A nanobody against the bacterial toxin HicA

The starting design is a nanobody of 124 residues that rests its three binding loops against a helical face of the bacterial toxin HicA. All structures and changes in binding described here come from computation, not experiment.

Target sequence: MTEKILGQMRREPTNVRFSALLKVCTQYFGEPRRSGTSHAVFKTPWPGDPRVNIQNDNGKAKAYQVRQVLQAIEKLTESQHAR

Starting nanobody: QVQLQESGGGLVQTGGSLRLSCKASGRVFDDYTMAWSRQAPGKQREFVASIGALTRRTYYSGSVKGRFTVSRDNAKETVYLQMNDLKPEDSAVYYCAARSFSKRANSPGAYDYWGRGTQVTVSS

Structure prediction before any mutation:
């Protein structure tokens, strides 16, 4: 389900729908701590950057936020390999 | 589909150096965290080092930190492990592995692709 969206985020960060990015963020970071029709803010297990904040720009996500979300997902998935 | 091929292993004296290479063939190398693991006879396979796909952040096991350096060249689809100040306890088969950046590192089957391994032997 989200693998297609992740692929699109990597290949075409300027062409990602806000609703798709919201779905990906929810899967990795849980329900947003704040949300509305124009934005959503997600909690991360670390302080500071990367943050997971996304904005609806006429149905599309902002490209720089798509890139931030990708970095946050990588940080999240790496956080447990120091076994 | 990704195929991984390690090279650069061999016999080296204590205190010596080796550089391992892992050539990837296939698609989407840029989306994979690349890692090195090792397995000595009678021991469980253990994590050595990794380098992230997107951030290129590196991680090292405590036993190799400060002595080993992992790096990657995405244009050549190759990951490297520079091993300095080698010790007899570093002797093992070293494996290259690839994990999608989106998969959690500690989940079962996180590493989709593995090389066949290259032997490193450090004599005293």
């Amino acid at each position: 389900m989200t693998e297609k969206i992740l692929g699109q985020m990597r290949r075409e960060p300027t062409n990602v729908r806000f609703s798709a990015l919201l779905k990906v963020c929810t899967q990795y970071f849980g329900e947003p701590r704040r949300s509305g029709t124009s934005h959503a803010v997600f909690k991360t297990p670390w302080p500071g950057d990367p943050r997971v904040n996304i904005q609806n720009d006429n149905g599309k996500a902002k490209a720089y936020q798509v890139r931030q979300v990708l970095q946050a997902i990588e940080k999240l998935t790496e956080s447990q390999h120091a076994r | 589909q990704v195929q991984l091929q390690e090279s650069g292993g061999g016999l080296v004296q204590t205190g010596g150096s080796l550089r391992l290479s892992c050539k990837a063939s296939g698609r989407v190398f840029d989306d994979y965290t690349m890692a090195w693991s090792r397995q000595a006879p009678g021991k469980q396979r253990e994590f050595v080092a990794s380098i992230g796909a997107l951030t290129r952040r590196t991680y090292y096991s405590g036993s190799v930190k400060g002595r080993f350096t992992v790096s990657r060249d995405n244009a050549k689809e190759t990951v490297y492990l520079q091993m300095n100040d080698l010790k007899p306890e570093d002797s093992a088969v070293y494996y290259c592995a690839a994990r999608s950046f989106s998969k959690r590192a500690n989940s079962p089957g996180a590493y989709d692709y593995w090389g066949r391994g290259t032997q490193v032997t450090v004599s005293s």

Residues are numbered sequentially along each chain, not by an antibody scheme. The binder's Leu54, in CDR2, and Phe101, in CDR3, both lie against the target's Arg10, Leu70 and Glu74. The backbone of binder residues 53 to 55 hydrogen-bonds to that glutamate, while Asp31 in CDR1 forms a salt bridge with the arginine. CDR3 also makes backbone hydrogen bonds to target Tyr28 and Thr77. Each variant is built on the working design, the best so far, and compared with it.

The first variant, S102I with K103S in CDR3, is predicted to be deleterious. Isoleucine lies against target Leu6, Gly7 and Arg10 but gives up serine's backbone hydrogen bond to Tyr28, while position 103 stays peripheral. The nanobody shifts, and its Phe101 loses contact with Arg10. The larger side chain may fit only by displacing its neighbours.

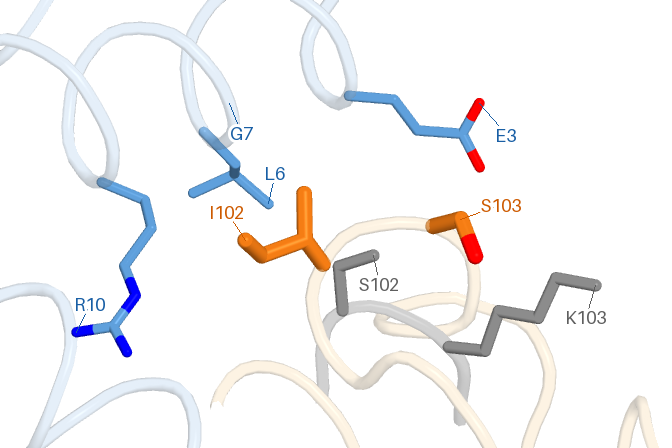
S102I and K103S near target Glu3, Leu6, Gly7 and Arg10, with old side chains gray, new ones orange and target residues blue. Throughout, dashed lines are the polar contacts of just the one model drawn; some don't hold up in repeat predictions, and the text doesn't count them.

D31L in CDR1, together with L54F in CDR2, underperforms in silico. Leu31 still touches target Arg10 but cannot pair with its charge, a role that the binder's Asp30 takes over. Phe54 keeps leucine's contacts and adds target Gln71, yet CDR3 loses its hydrogen bond to Tyr28 and some packing. Either mutation could be responsible.

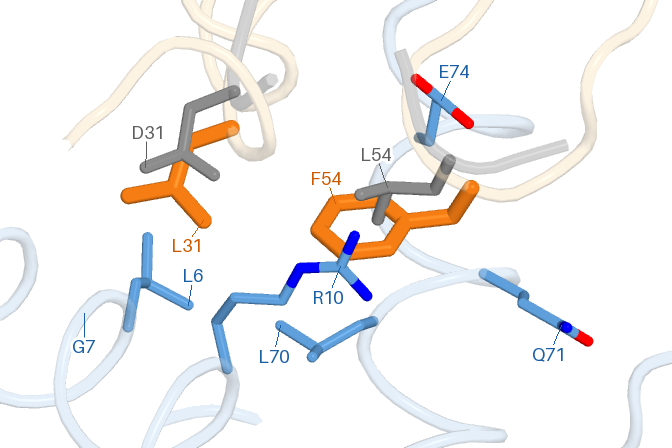
L54F and D31L beside target Arg10, Leu70, Gln71 and Glu74.

The variant carrying Y59T and S102R is expected to be a much weaker binder. No reliable placement emerges, so only the old contacts offer clues. In CDR2, Tyr59 hydrogen-bonds to target Glu78 and leans on His81, which threonine may be too short to reach. Arginine, meanwhile, puts bulk where the CDR3 backbone meets target Tyr28.

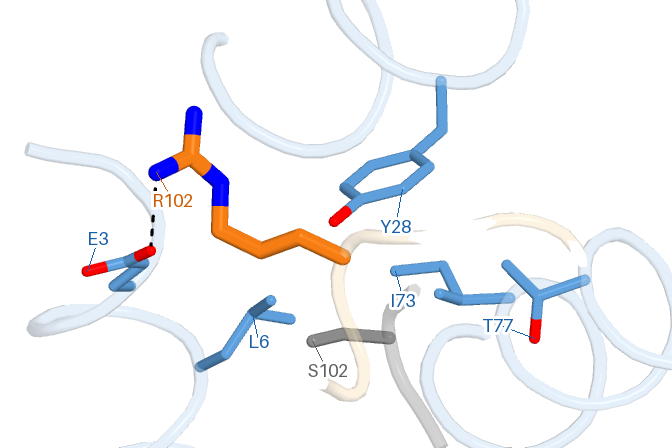
S102R with target Glu3, Leu6, Tyr28, Ile73 and Thr77.

Combining L54F with R104S is predicted to be very harmful. This time Phe54 touches target Arg10 and Glu74 but loses Leu70. In CDR3, the long Arg104 side chain lies across target Leu76 and Thr77, whereas serine only grazes Thr77. Reduced packing in both loops plausibly outweighs the hydrogen bonds gained elsewhere.

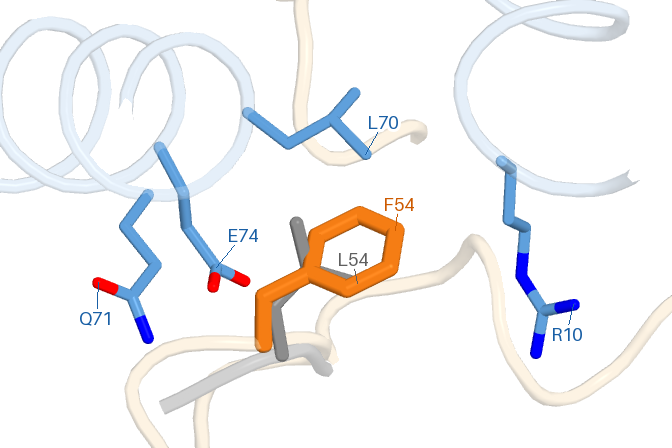
L54F among target Arg10, Leu70, Gln71 and Glu74.

S102G alone is predicted to be neutral and is not kept. The hydrogen bond to target Tyr28 comes from the backbone, so it survives removal of the side chain. Elsewhere gains and losses appear to balance: binder Arg99 pairs with target Glu78, for example, while binder Leu54 trades packing against Arg10 and Glu74 for Gln71.

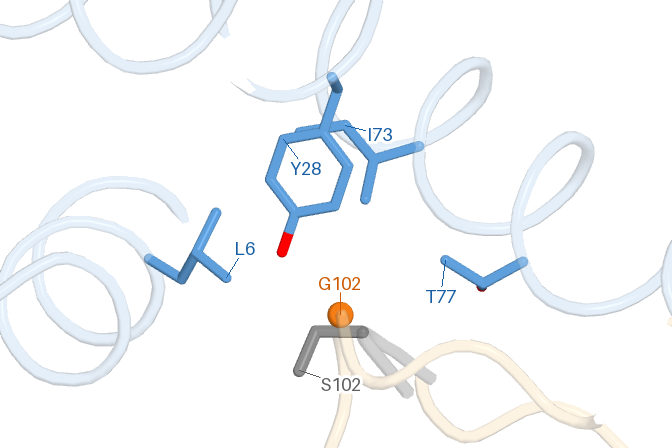
S102G near target Leu6, Tyr28, Ile73 and Thr77.

With F101Y and N106Y, both in CDR3, the nanobody underperforms badly in silico and finds no dependable pose. Phe101 ordinarily sits among target Leu70, Ile73, Arg10 and Glu74, where an added hydroxyl could be costly to bury. The other mutation replaces an amide that hydrogen-bonds to target Gln80, so the cause remains ambiguous.

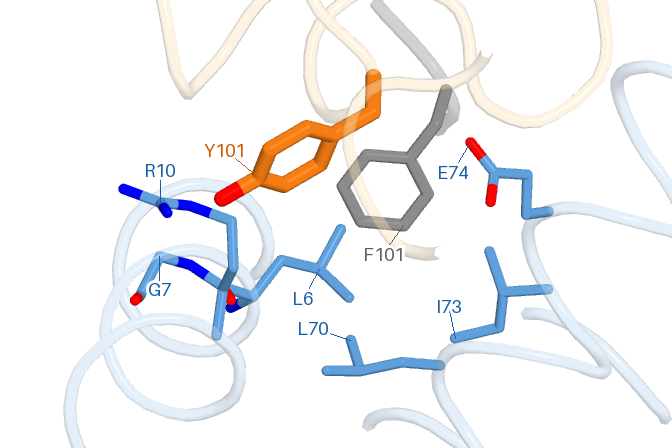
F101Y with target Leu6, Arg10, Leu70, Ile73 and Glu74.

D31R with Y59M is predicted to be harmless, though not an improvement. Arg31 brings a like charge against target Arg10, but binder Asp30 picks up the salt bridge, perhaps cushioning the reversal. Met59 only brushes target Glu78 and His81, which suggests that tyrosine's contacts there are dispensable in this setting.

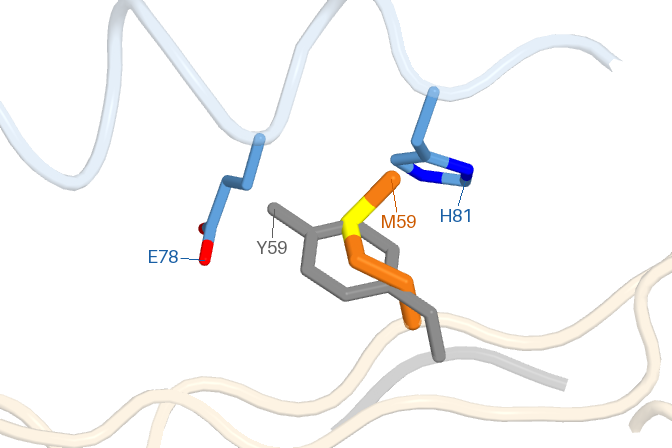
Y59M beside target Glu78 and His81.

S102L and N106S together are predicted to be strongly deleterious. Leu102 meets target Glu3 and Leu6, but the backbone bond to Tyr28 disappears, and the neighbouring binder Phe101 parts from target Ile73. Ser106 still touches target Gln80 without hydrogen-bonding to it. Bulk at position 102 again looks suspect, although it has not been tested alone.

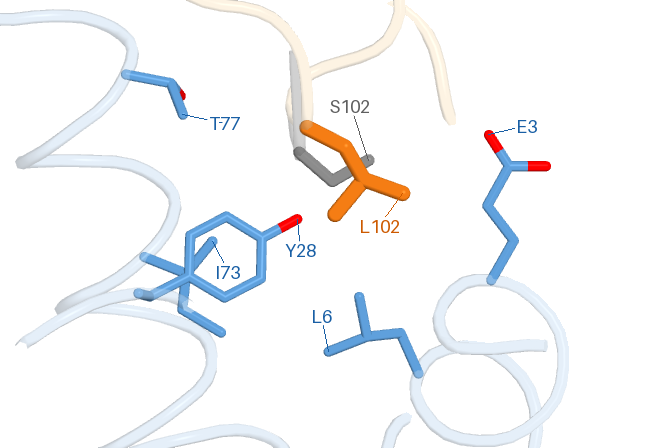
S102L among target Glu3, Leu6, Tyr28, Ile73 and Thr77.

F101L paired with K103R gives what is expected to be a far weaker binder, with no trustworthy pose. Lys103 scarcely reaches target Thr77, and arginine preserves its charge. Suspicion therefore falls more on Leu101, which is hydrophobic but may not fill the space that the aromatic ring occupies beside target Leu70 and Ile73.

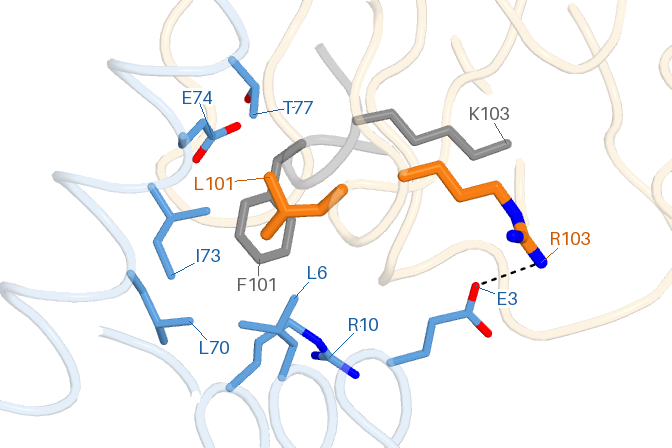
F101L and K103R with target Arg10, Leu70, Ile73, Glu74 and Thr77.

L54I is predicted to be beneficial, and this variant becomes the working design. Isoleucine retains leucine's contacts with target Arg10, Leu70 and Glu74, including the backbone hydrogen bond, and adds Gln71. Target Glu78 also gains a hydrogen bond from binder Thr33 and a salt bridge from Arg99. Branching closer to the backbone, at the same size, may seat CDR2 better against the helix.

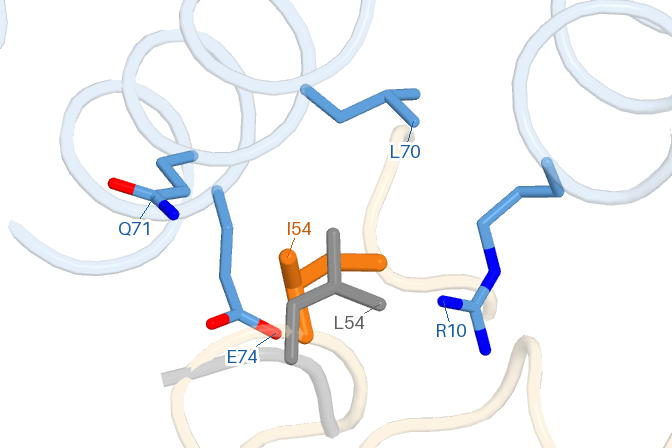
L54I among target Arg10, Leu70, Gln71 and Glu74.

S102G, now made alongside Ile54, is predicted to be very harmful. Glycine still bonds to target Tyr28, but binder Phe101 loses its backbone hydrogen bond to Thr77, and binder Thr33 its bond to Glu78. Added flexibility may unsettle the loop here. Since the same mutation was neutral earlier, any such effect must depend on the surrounding sequence.

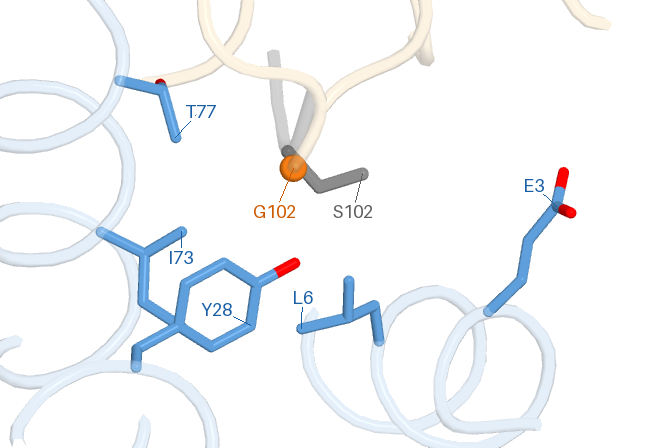
S102G with target Glu3, Leu6, Tyr28, Ile73 and Thr77.

The CDR1 mutation T33N underperforms in silico. Threonine's hydrogen bond to target Glu78 gives way to a glancing contact with Glu74. Although binder Tyr59 now bonds to Glu78, the salt bridge from Arg99 is lost, as is the backbone bond between binder Ala105 and target Thr77. The disturbance seems to spread into CDR3.

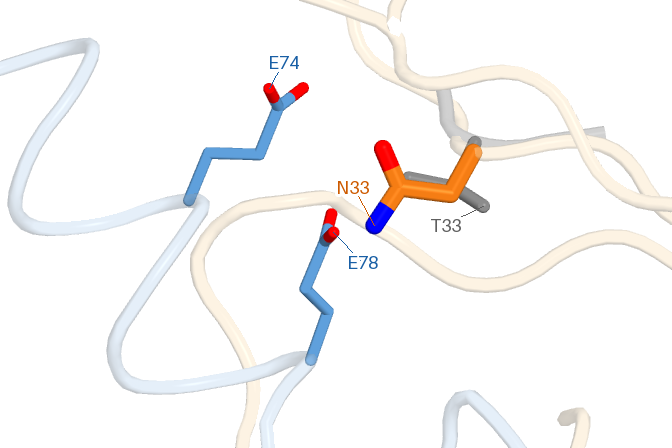
T33N near target Glu74 and Glu78.

T33K with Y59H is expected to yield a weaker binder. Lysine might seem a natural partner for target Glu78, but it hardly engages that residue. His59 hydrogen-bonds to the glutamate and binder Arg57 pairs with it, while Arg99 loses its salt bridge and packing against target Thr77 and His81 diminishes. Complementary charge apparently needs suitable geometry as well.

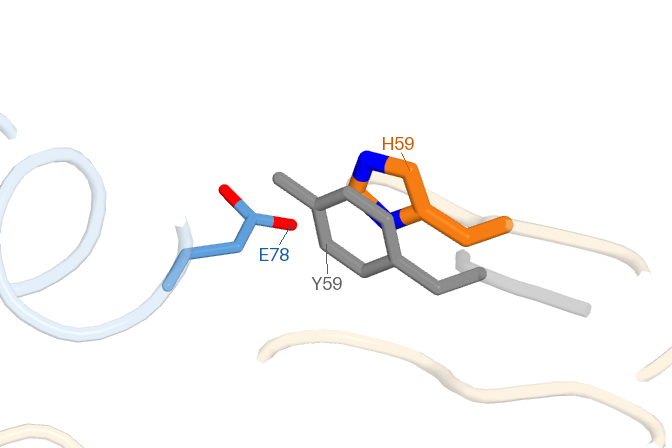
Y59H beside target Glu78.

The variant with T33V and S100H outperforms the working design in silico, and both mutations are carried forward. Valine keeps threonine's branched shape, exchanging the hydrogen bond to target Glu78 for packing against Glu74. Shape may thus matter more than polarity at position 33, consistent with the asparagine and lysine results. Neither serine nor histidine at CDR3 position 100 makes a lasting target contact here, but the credit cannot be divided.

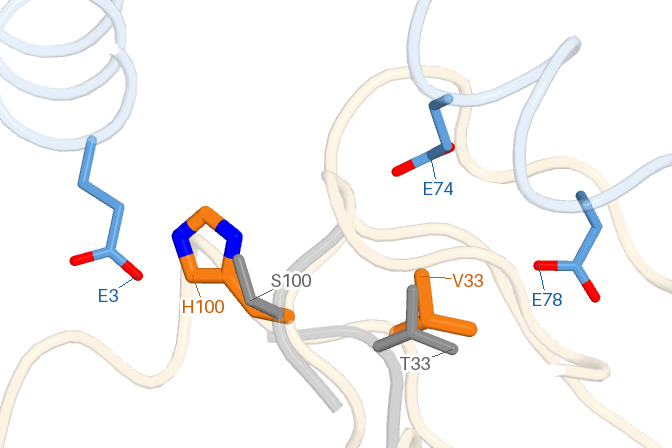
T33V and S100H with target Glu3, Glu74 and Glu78.

N106Q is predicted to be neutral and is left behind. By this stage binder Asn106 simply rests against target Gln80, and the longer amide does the same. This edge of the interface seems to tolerate a conservative change.

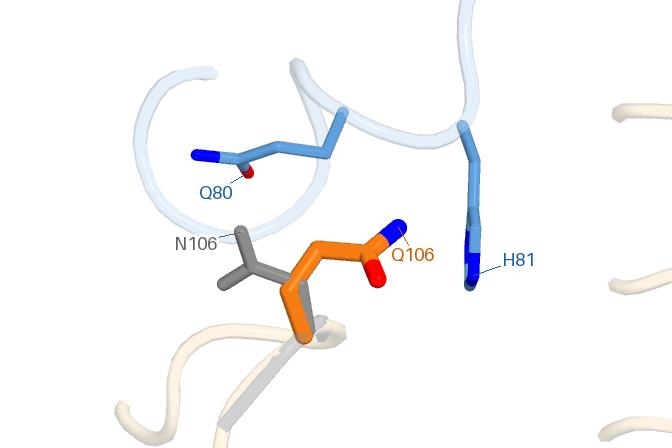
N106Q near target Gln80 and His81.

G52K in CDR2, combined with F101H, is predicted to be severely deleterious. Lys52 reaches target Glu74, Glu78 and the backbone of Arg83, far more than glycine does, but binder Arg99 loses its salt bridge. His101 keeps Glu74 and the backbone bond to Thr77 while relinquishing target Arg10, Leu70 and Ile73. A smaller, polar ring probably suits this hydrophobic patch poorly, though the lysine may share the blame.

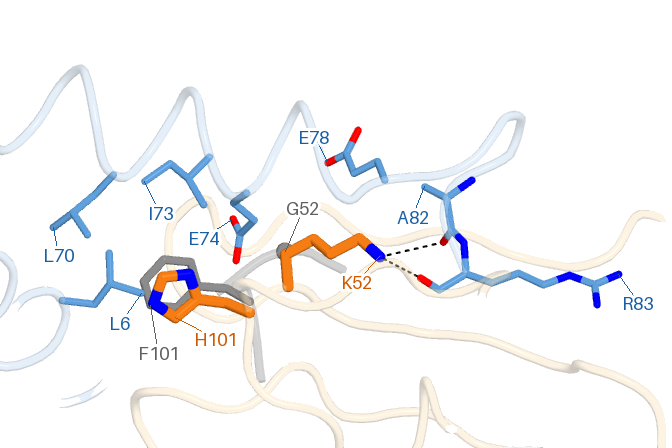
F101H and G52K with target Leu70, Ile73, Glu74, Glu78 and Arg83.

The CDR3 mutation R99S is predicted to be harmful. Serine cannot replace the salt bridge to target Glu78 and only skims His81. Further along the loop, binder Arg104 and Ala105 lose their packing and backbone bond, respectively, with target Thr77. The arginine may therefore help position CDR3 as well as pair with a charge.

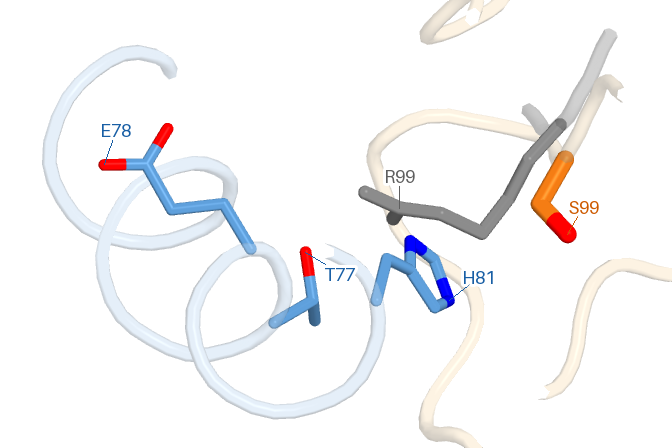
R99S near target Thr77, Glu78 and His81.

A53V performs about as well as the working design in silico and is not adopted. This CDR2 position holds target Glu74 through its backbone, which valine does just as alanine does. Binder Arg104 regains target Leu76, while binder Asp31 loses a salt bridge to target Arg11.

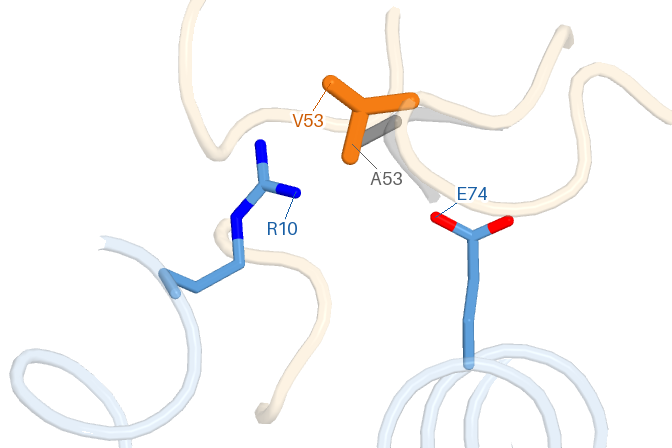
A53V beside target Arg10 and Glu74.

With V28D and S102G, the nanobody is expected to be a stronger binder, and both mutations are kept. In CDR1, Val28 hardly reaches target Arg11, whereas aspartate forms a salt bridge with it in place of binder Asp31. Binder Asp30 now pairs with target Arg10, and His100 rests on target Glu3. Gly102 preserves the backbone bond to target Tyr28. The new charge pairing is an attractive explanation, but V28D is not tested alone and glycine's effect varies with context.

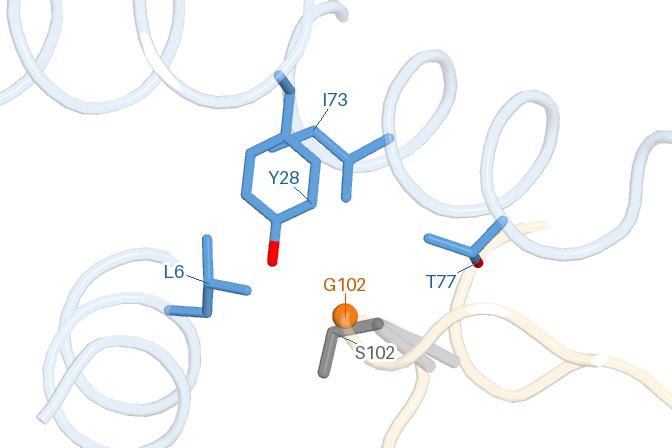
S102G beside target Leu6, Tyr28, Ile73 and Thr77.

This variant is the best overall. It carries V28D, T33V, L54I, S100H and S102G, has a confidently modelled interface, and far outperforms the starting design in silico.

Final nanobody: QVQLQESGGGLVQTGGSLRLSCKASGRDFDDYVMAWSRQAPGKQREFVASIGAITRRTYYSGSVKGRFTVSRDNAKETVYLQMNDLKPEDSAVYYCAARHFGKRANSPGAYDYWGRGTQVTVSS

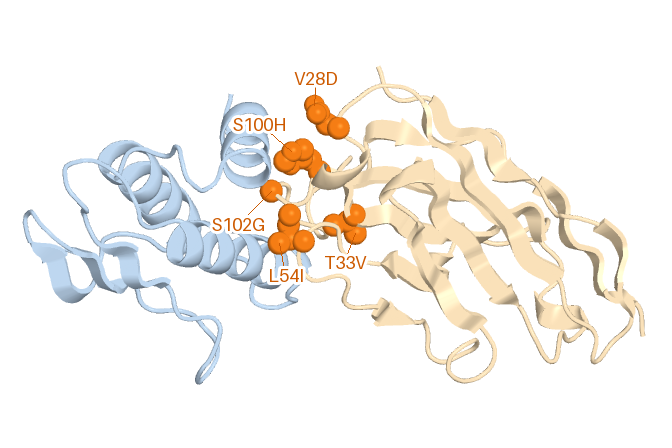
The final complex, with the target pale blue, the binder pale orange and side chains that differ from the start as orange spheres.

Against this face of HicA, the predictions favor a hydrophobic centre flanked by matched charges. At the centre, the binder's Phe101 covers target Leu6, Leu70 and Ile73, while Ile54 lies beside Leu70 and Gln71. A compact, branched valine at binder position 33 rests against target Glu74. Aspartates at binder positions 28, 30 and 31 meet target Arg10 and Arg11, although position 31 appears negotiable, and binder Arg99 answers target Glu78. Backbone hydrogen bonds complete the interface, from CDR2 to target Glu74 and from CDR3 to target Tyr28 and Thr77.

The predictions also favor a small residue at binder position 102, with the choice between serine and glycine depending on context. They argue against removing Arg99 or placing a longer polar side chain at position 33. On the less direct evidence of paired mutations, they also discourage replacing Phe101, putting phenylalanine at position 54 or enlarging residue 102.